Designing a minibinder against ribonuclease VapC

The target is ribonuclease VapC from a Chloroflexaceae bacterium.

Target sequence: MRELIYWDSCVFISYLEGTPGRIVVLEDIVHHIRNNPNRLLVTSAVSKVEVAFVSYERSQQQLHPDIEAQIDQMWADDEVVEIADFHELIARRARDLIRKALTDGFRMKPYDATHLATAQALGVKEFHTYDDKLDKFDTLIGIPIIRPYTEYPRLPL

Starting binder sequence: NSDDLPQYLKLAVEVKYWAKKYVGAKRGGDKTAAAKYKKELEKYTDQALLLFMRSSIRGKRGARKGKPPTAQDNQVQADLVPLVNLGFDALAQ

All structures and outcomes described here are model predictions, and none has been checked by experiment.

The first mutant carries L5Y and R54V. Binder L5, in helix 1, has no steady contact with the target, while R54, in helix 2, lies against target L4 and hydrogen-bonds to the backbone of L122 and G123. The mutant ranks far higher and becomes the working design. Y5 makes no lasting contact and V54 only grazes target L122. However, binder I57 trades target R2 and L4 for L122, and binder K60 gains bonds to target D85 and the I83 backbone. The smaller residue may let helix 2 settle differently, though the two substitutions are not tested apart.

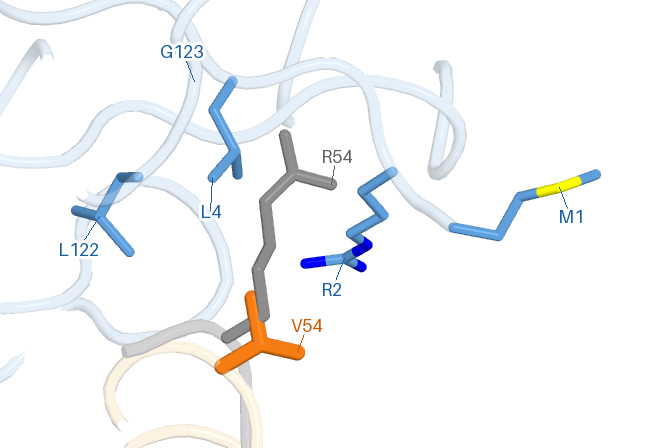
R54V near target M1, R2, L4, L122 and G123, with the old side chain gray, the new one orange and target residues blue. Dashes in these pictures mark polar contacts in a single prediction; the discussion ignores those that don't recur across predictions.

Next come M53G and F88L. Binder M53, in helix 2, rests on target I90 and L122, and F88, in helix 3, on target R92. This pair is expected to be a much weaker binder and is dropped. G53 scarcely reaches target A121 and L122, while L88 still meets R92. Glycine probably leaves a hydrophobic hollow unfilled and loosens the helix, and leucine offers arginine no flat aromatic face.

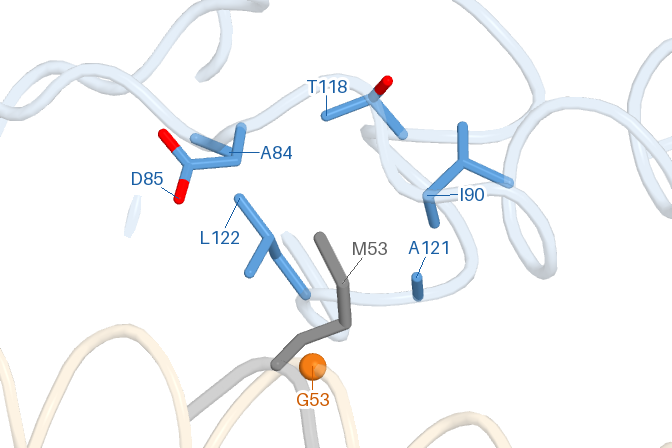
M53G among target A84, D85, I90, T118, A121 and L122.

L49A and F88Y change a helix 2 leucine that touches target L89 and A121, along with the phenylalanine on target R92. The mutant ranks far lower. Y88 keeps R92 and adds a hydrogen bond to target R93, but A49 loses L89 and only brushes R93 and A121. The new bond may be poor compensation for the lost hydrophobic contact.

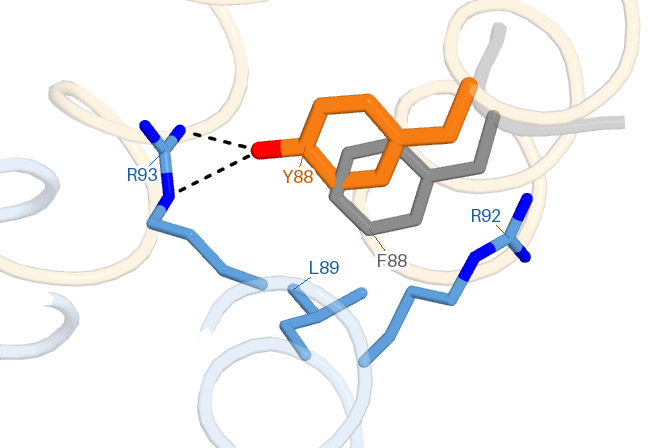
F88Y beside target L89, R92 and R93.

L50R and S56A both fall in helix 2, where L50 leans on target L122 and S56 skims target D85. The result ranks higher, and both substitutions enter the working design. R50 extends across target A121, L122 and G123, A56 has no steady partner, and binder R61 picks up target L40. Arginine may suit this edge, where a target helix ends and exposes backbone carbonyls, while alanine may stabilize the binder's own helix.

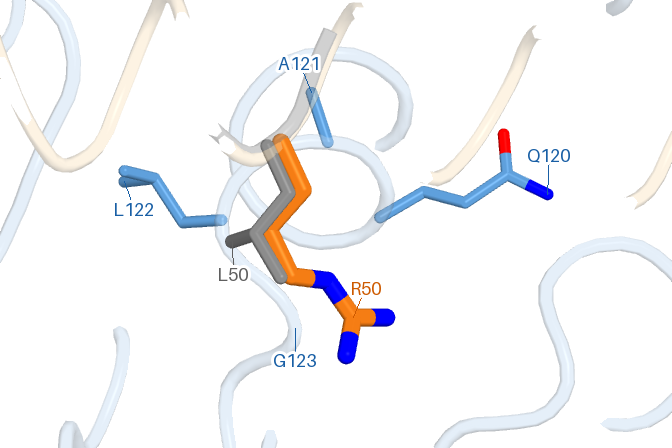
L50R beside target Q120, A121, L122 and G123.

In the next mutant, F52Y alters a helix 2 ring that sits against target H87 and L89, and A90P replaces a helix 3 residue with no stable target contact. Predicted binding is much weaker. Y52 keeps both neighbors and adds a hydrogen bond to H87, but binder N85 loses its bond to target R92. Proline could distort the end of helix 3, so the loss cannot be assigned to the tyrosine alone.

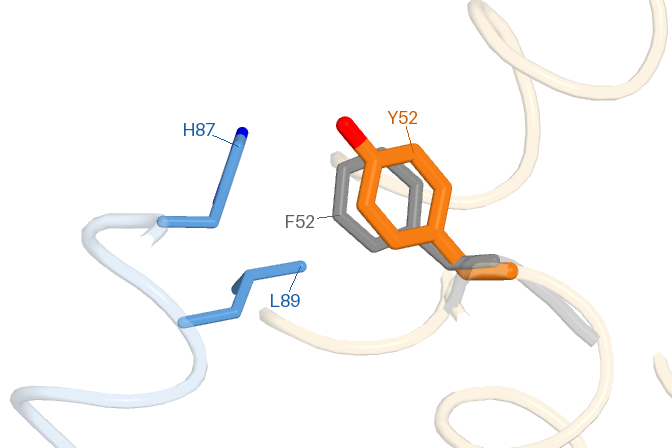
F52Y with target H87 and L89.

I57F is paired with N85T. Binder I57 contacts target E82 and L122, and N85, in helix 3, hydrogen-bonds to target R92. This mutant falls far below the working design. F57 touches more of the target, adding V42, I83 and A84, while T85 loses the bond and just grazes target L89. The ring may crowd its site, or the missing bond may outweigh the extra contact.

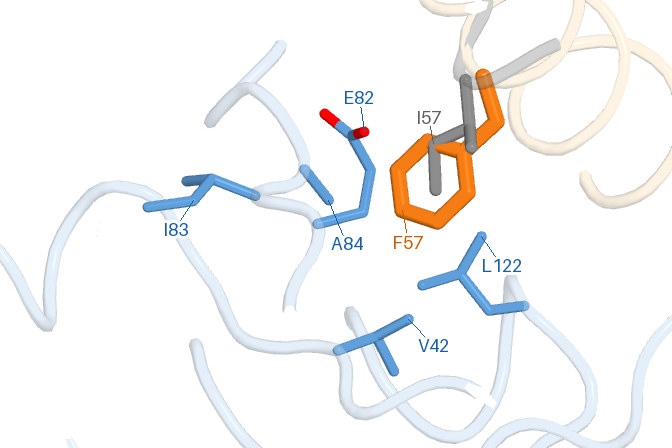
I57F among target V42, E82, I83, A84 and L122.

F52L, V54A, R58N and N85Y arrive together. Binder F52 covers target H87 and L89, V54 now touches target M1, R58 brushes M1, and N85 bonds to target R92. The combination is expected to bind much more weakly. L52 retains only H87, A54 and N58 have no steady contacts, and Y85 turns to target E88 and L89, hydrogen-bonding to the glutamate. Reduced packing and the lost R92 bond are both plausible causes.

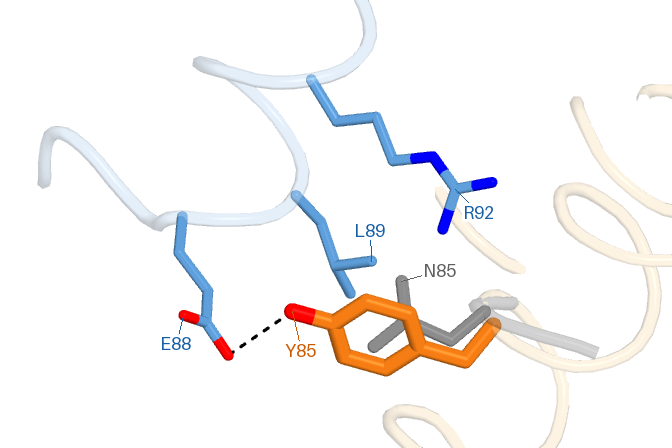
N85Y near target E88, L89 and R92.

R64K and V81L are both conservative substitutions. Binder R64, in helix 2, forms salt bridges with target D78 and E82, and V81, in helix 3, touches target H87 and L89. The mutant ranks far lower. K64 keeps both bridges, and L81 keeps L89 but loses H87. These modest contact changes do not explain so large a drop, although lysine offers fewer hydrogen-bond donors than arginine and leucine may fit less snugly than valine.

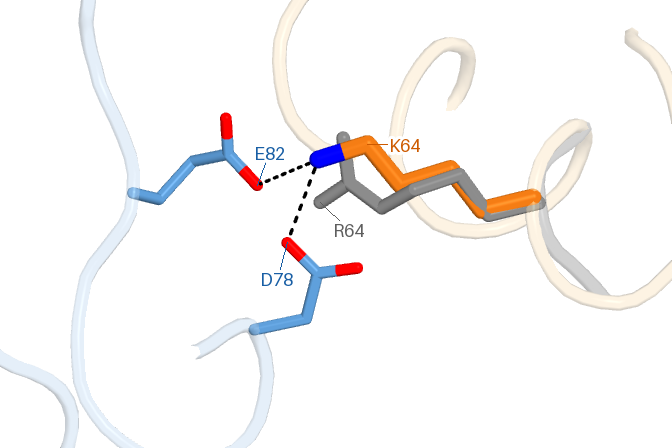
R64K facing target D78 and E82.

Another mutant combines K20P, R50N, G59L and K65A. Only binder R50 has steady target contacts, with A121, L122 and G123, while K20 lies in helix 1 and the other two in helix 2. It is expected to be a stronger binder, and all four substitutions carry forward. N50 hydrogen-bonds to the backbone of target A121 and L122, and the other new residues stay off the target. Binder F88 gains target L89, while K60 loses its bridge to target D85. The short amide seems well matched to the exposed backbone, though changes within the binder, such as replacing a helical glycine, may contribute.

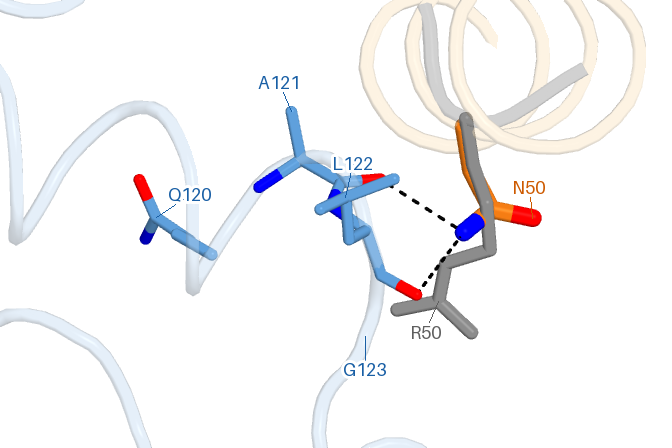
R50N beside target Q120, A121, L122 and G123.

L49Y and F88M replace two binder residues that share target L89, with L49 also touching A121 and F88 touching R92. The ranking drops sharply. Y49 stays on L89 and bonds to its backbone, but exchanges A121 for target R93, and M88 keeps only R92. Tyrosine may be too bulky for the leucine's place, and methionine appears not to span the surface the ring covers.

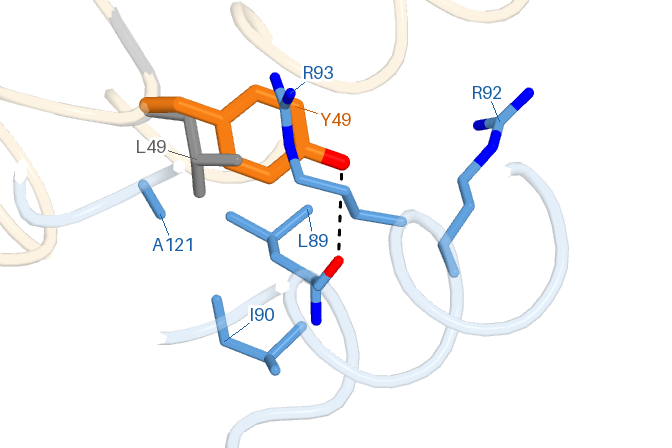
L49Y among target L89, I90, R92, R93 and A121.

N50L restores the starting leucine in place of the asparagine bonded to the target backbone, and F88V shortens the residue lying across target L89 and R92. A much weaker binder is predicted. L50 touches target L122 without the hydrogen bonds, V88 reaches only R92, and binder V54 loses its contact with L122. Either the missing amide or the missing ring could be responsible.

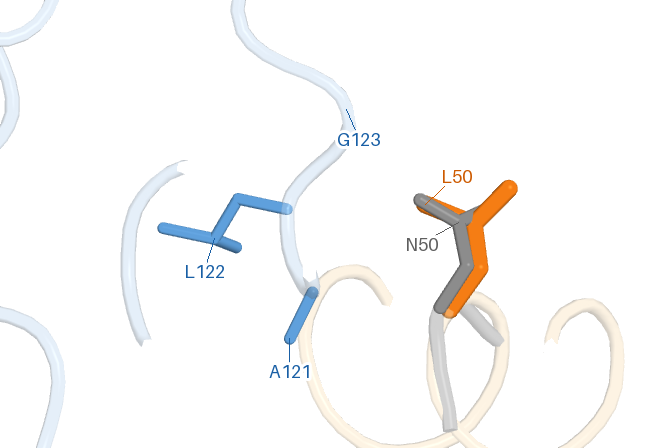
N50L next to target A121, L122 and G123.

The next set is D30G, F52L, V84L and N85K. Binder D30 sits in a loop with no steady target contact, F52 meets target H87 and L89, V84 in helix 3 meets L89, and N85 bonds to target R92. The mutant ranks lower. G30 stays off the target and L84 keeps L89, but binder L52 and L49 both lose it. K85 gives up R92 for a salt bridge with target E88, which apparently does not offset the other changes.

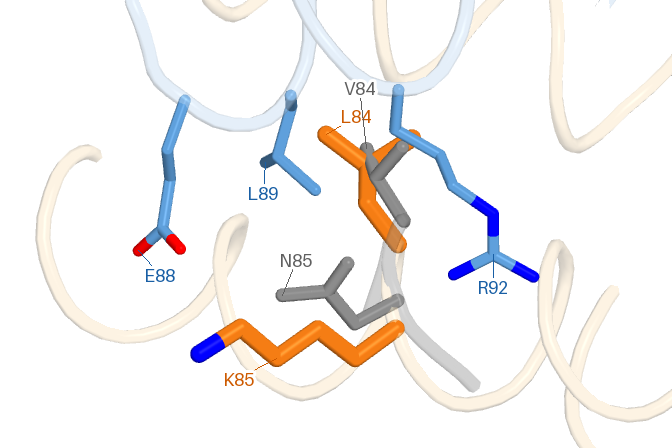
N85K and V84L near target E88, L89 and R92.

D46N, L49K, R61K and D89N involve several charges. Binder D46 in helix 2 and D89 in helix 3 form salt bridges with target R93 and R92, respectively, and L49 touches target L89 and A121. Binder R61 bridges to target E82, bonds to the D78 backbone and rests on L40, close to the like-charged R2. This mutant ranks far lower. Its placement on the target is too uncertain for contacts to be read. Removing two acids and putting lysine on a hydrophobic patch near the target's arginines is a likely liability.

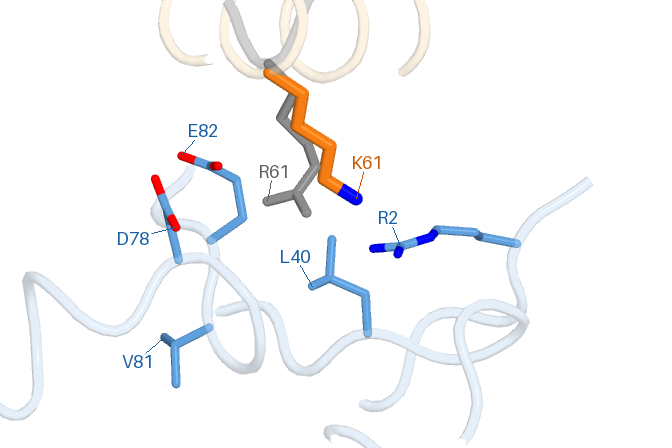
R61K laid onto the working design's pose, with target R2, L40, D78, V81 and E82.

N50D and V84T roughly preserve shape while changing chemistry. Binder N50 bonds to the backbone of target A121 and L122, and V84 lies against target L89. The pair is expected to bind far more weakly. D50 touches A121 but makes neither bond, and binder M53 shifts from target L122 to A121. Aspartate lacks the amide hydrogens that backbone carbonyls accept, which may explain the loss. T84 still meets L89, but brings a hydroxyl to a nonpolar contact.

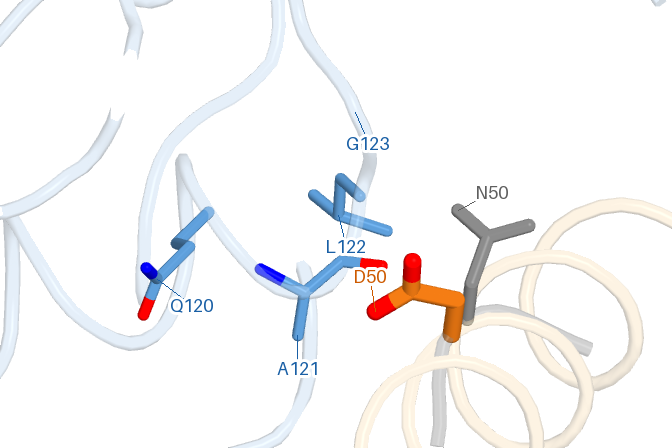
N50D beside target Q120, A121, L122 and G123.

N50H, F52M, R61P and D89Y reach across the interface. Binder N50 holds the target backbone at A121 and L122, F52 covers target H87 and L89, R61 engages target L40, D78 and E82, and D89 pairs with target R92. The mutant ranks far below the working design. M52 keeps both partners, but H50 bonds only to A121, P61 hardly reaches D78, and Y89 has no steady contact. Binder K60 also swaps its bridge from target E82 to D85. Lost charge pairs and a proline within helix 2 probably both count against it.

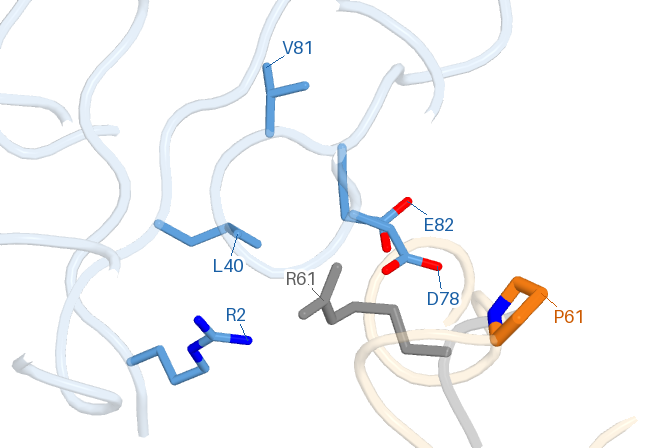
R61P near target R2, L40, D78, V81 and E82.

N85H and F88W enlarge two helix 3 residues, the asparagine bonded to target R92 and the ring on target L89 and R92. The ranking is about level, so the working design stays as it is. H85 keeps the R92 bond, adds one to target E88 and touches L89, while W88 retains both partners and reaches target R93. Preserving a hydrogen-bonding group and an aromatic face may be why the pair is tolerated, but the added contacts bring no clear gain.

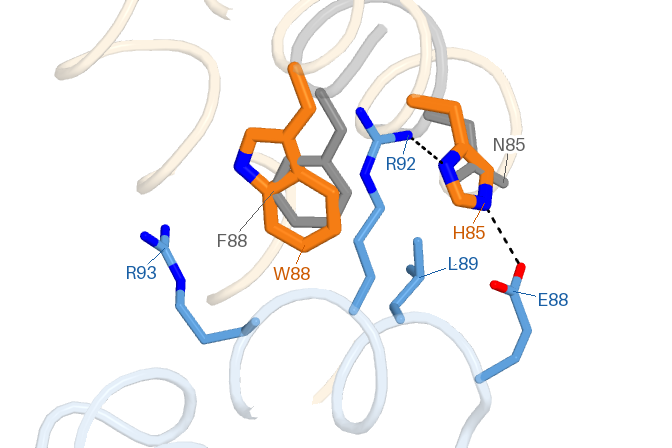
F88W and N85H with target E88, L89, R92 and R93.

M53P and R64E both alter helix 2, where M53 rests on target I90 and L122 and R64 bridges to target D78 and E82. The expected binding is much weaker. P53 touches A121 and L122 but misses I90, and E64 puts a negative charge beside D78. Binder N50, I57 and K60 each lose a contact too, which is consistent with a disturbed helix on top of charge repulsion.

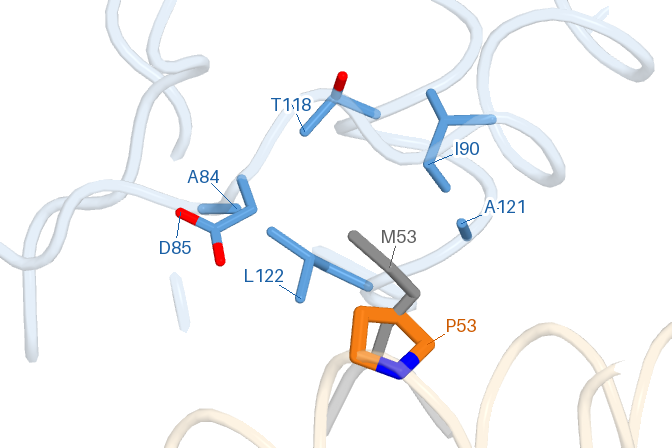
M53P among target A84, D85, I90, T118, A121 and L122.

The best design overall carries L5Y, K20P, L50N, R54V, S56A, G59L and K65A. It ranks far higher than the starting binder, and its interface is predicted with confidence.

Final binder sequence: NSDDYPQYLKLAVEVKYWAPKYVGAKRGGDKTAAAKYKKELEKYTDQALNLFMVSAIRLKRGARAGKPPTAQDNQVQADLVPLVNLGFDALAQ

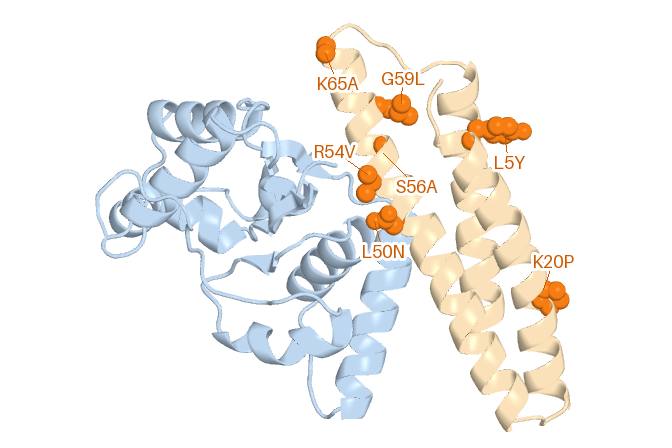
The final complex, with the target pale blue, the binder pale orange and side chains that differ from the start as orange spheres.

Every mutant changes several residues, so preferences at single positions remain inferences. The predictions favor a nonpolar center on binder helices 2 and 3, with L49, F52, M53, I57, V81 and V84 covering target H87, L89, I90, A121 and L122. Binder position 88 appears to need an aromatic ring spanning target L89 and R92, either phenylalanine or, alongside H85, tryptophan. At the edge near target L122, the favored design has a compact valine at binder position 54 and an asparagine at 50 that bonds to the backbone.

Around that center, the predictions favor complementary charges: binder D46 and D89 opposite target R93 and R92, and binder K60, R61 and R64 opposite the acidic patch of target D78 and E82. Binder position 85 fares best with a hydrogen bond to target R92. They disfavor shrinking the central hydrophobic residues or making them polar, placing acids at binder positions 50 or 64, and putting proline in the two contacting helices. Extra contacts from a larger side chain are not in themselves a sign of a better design.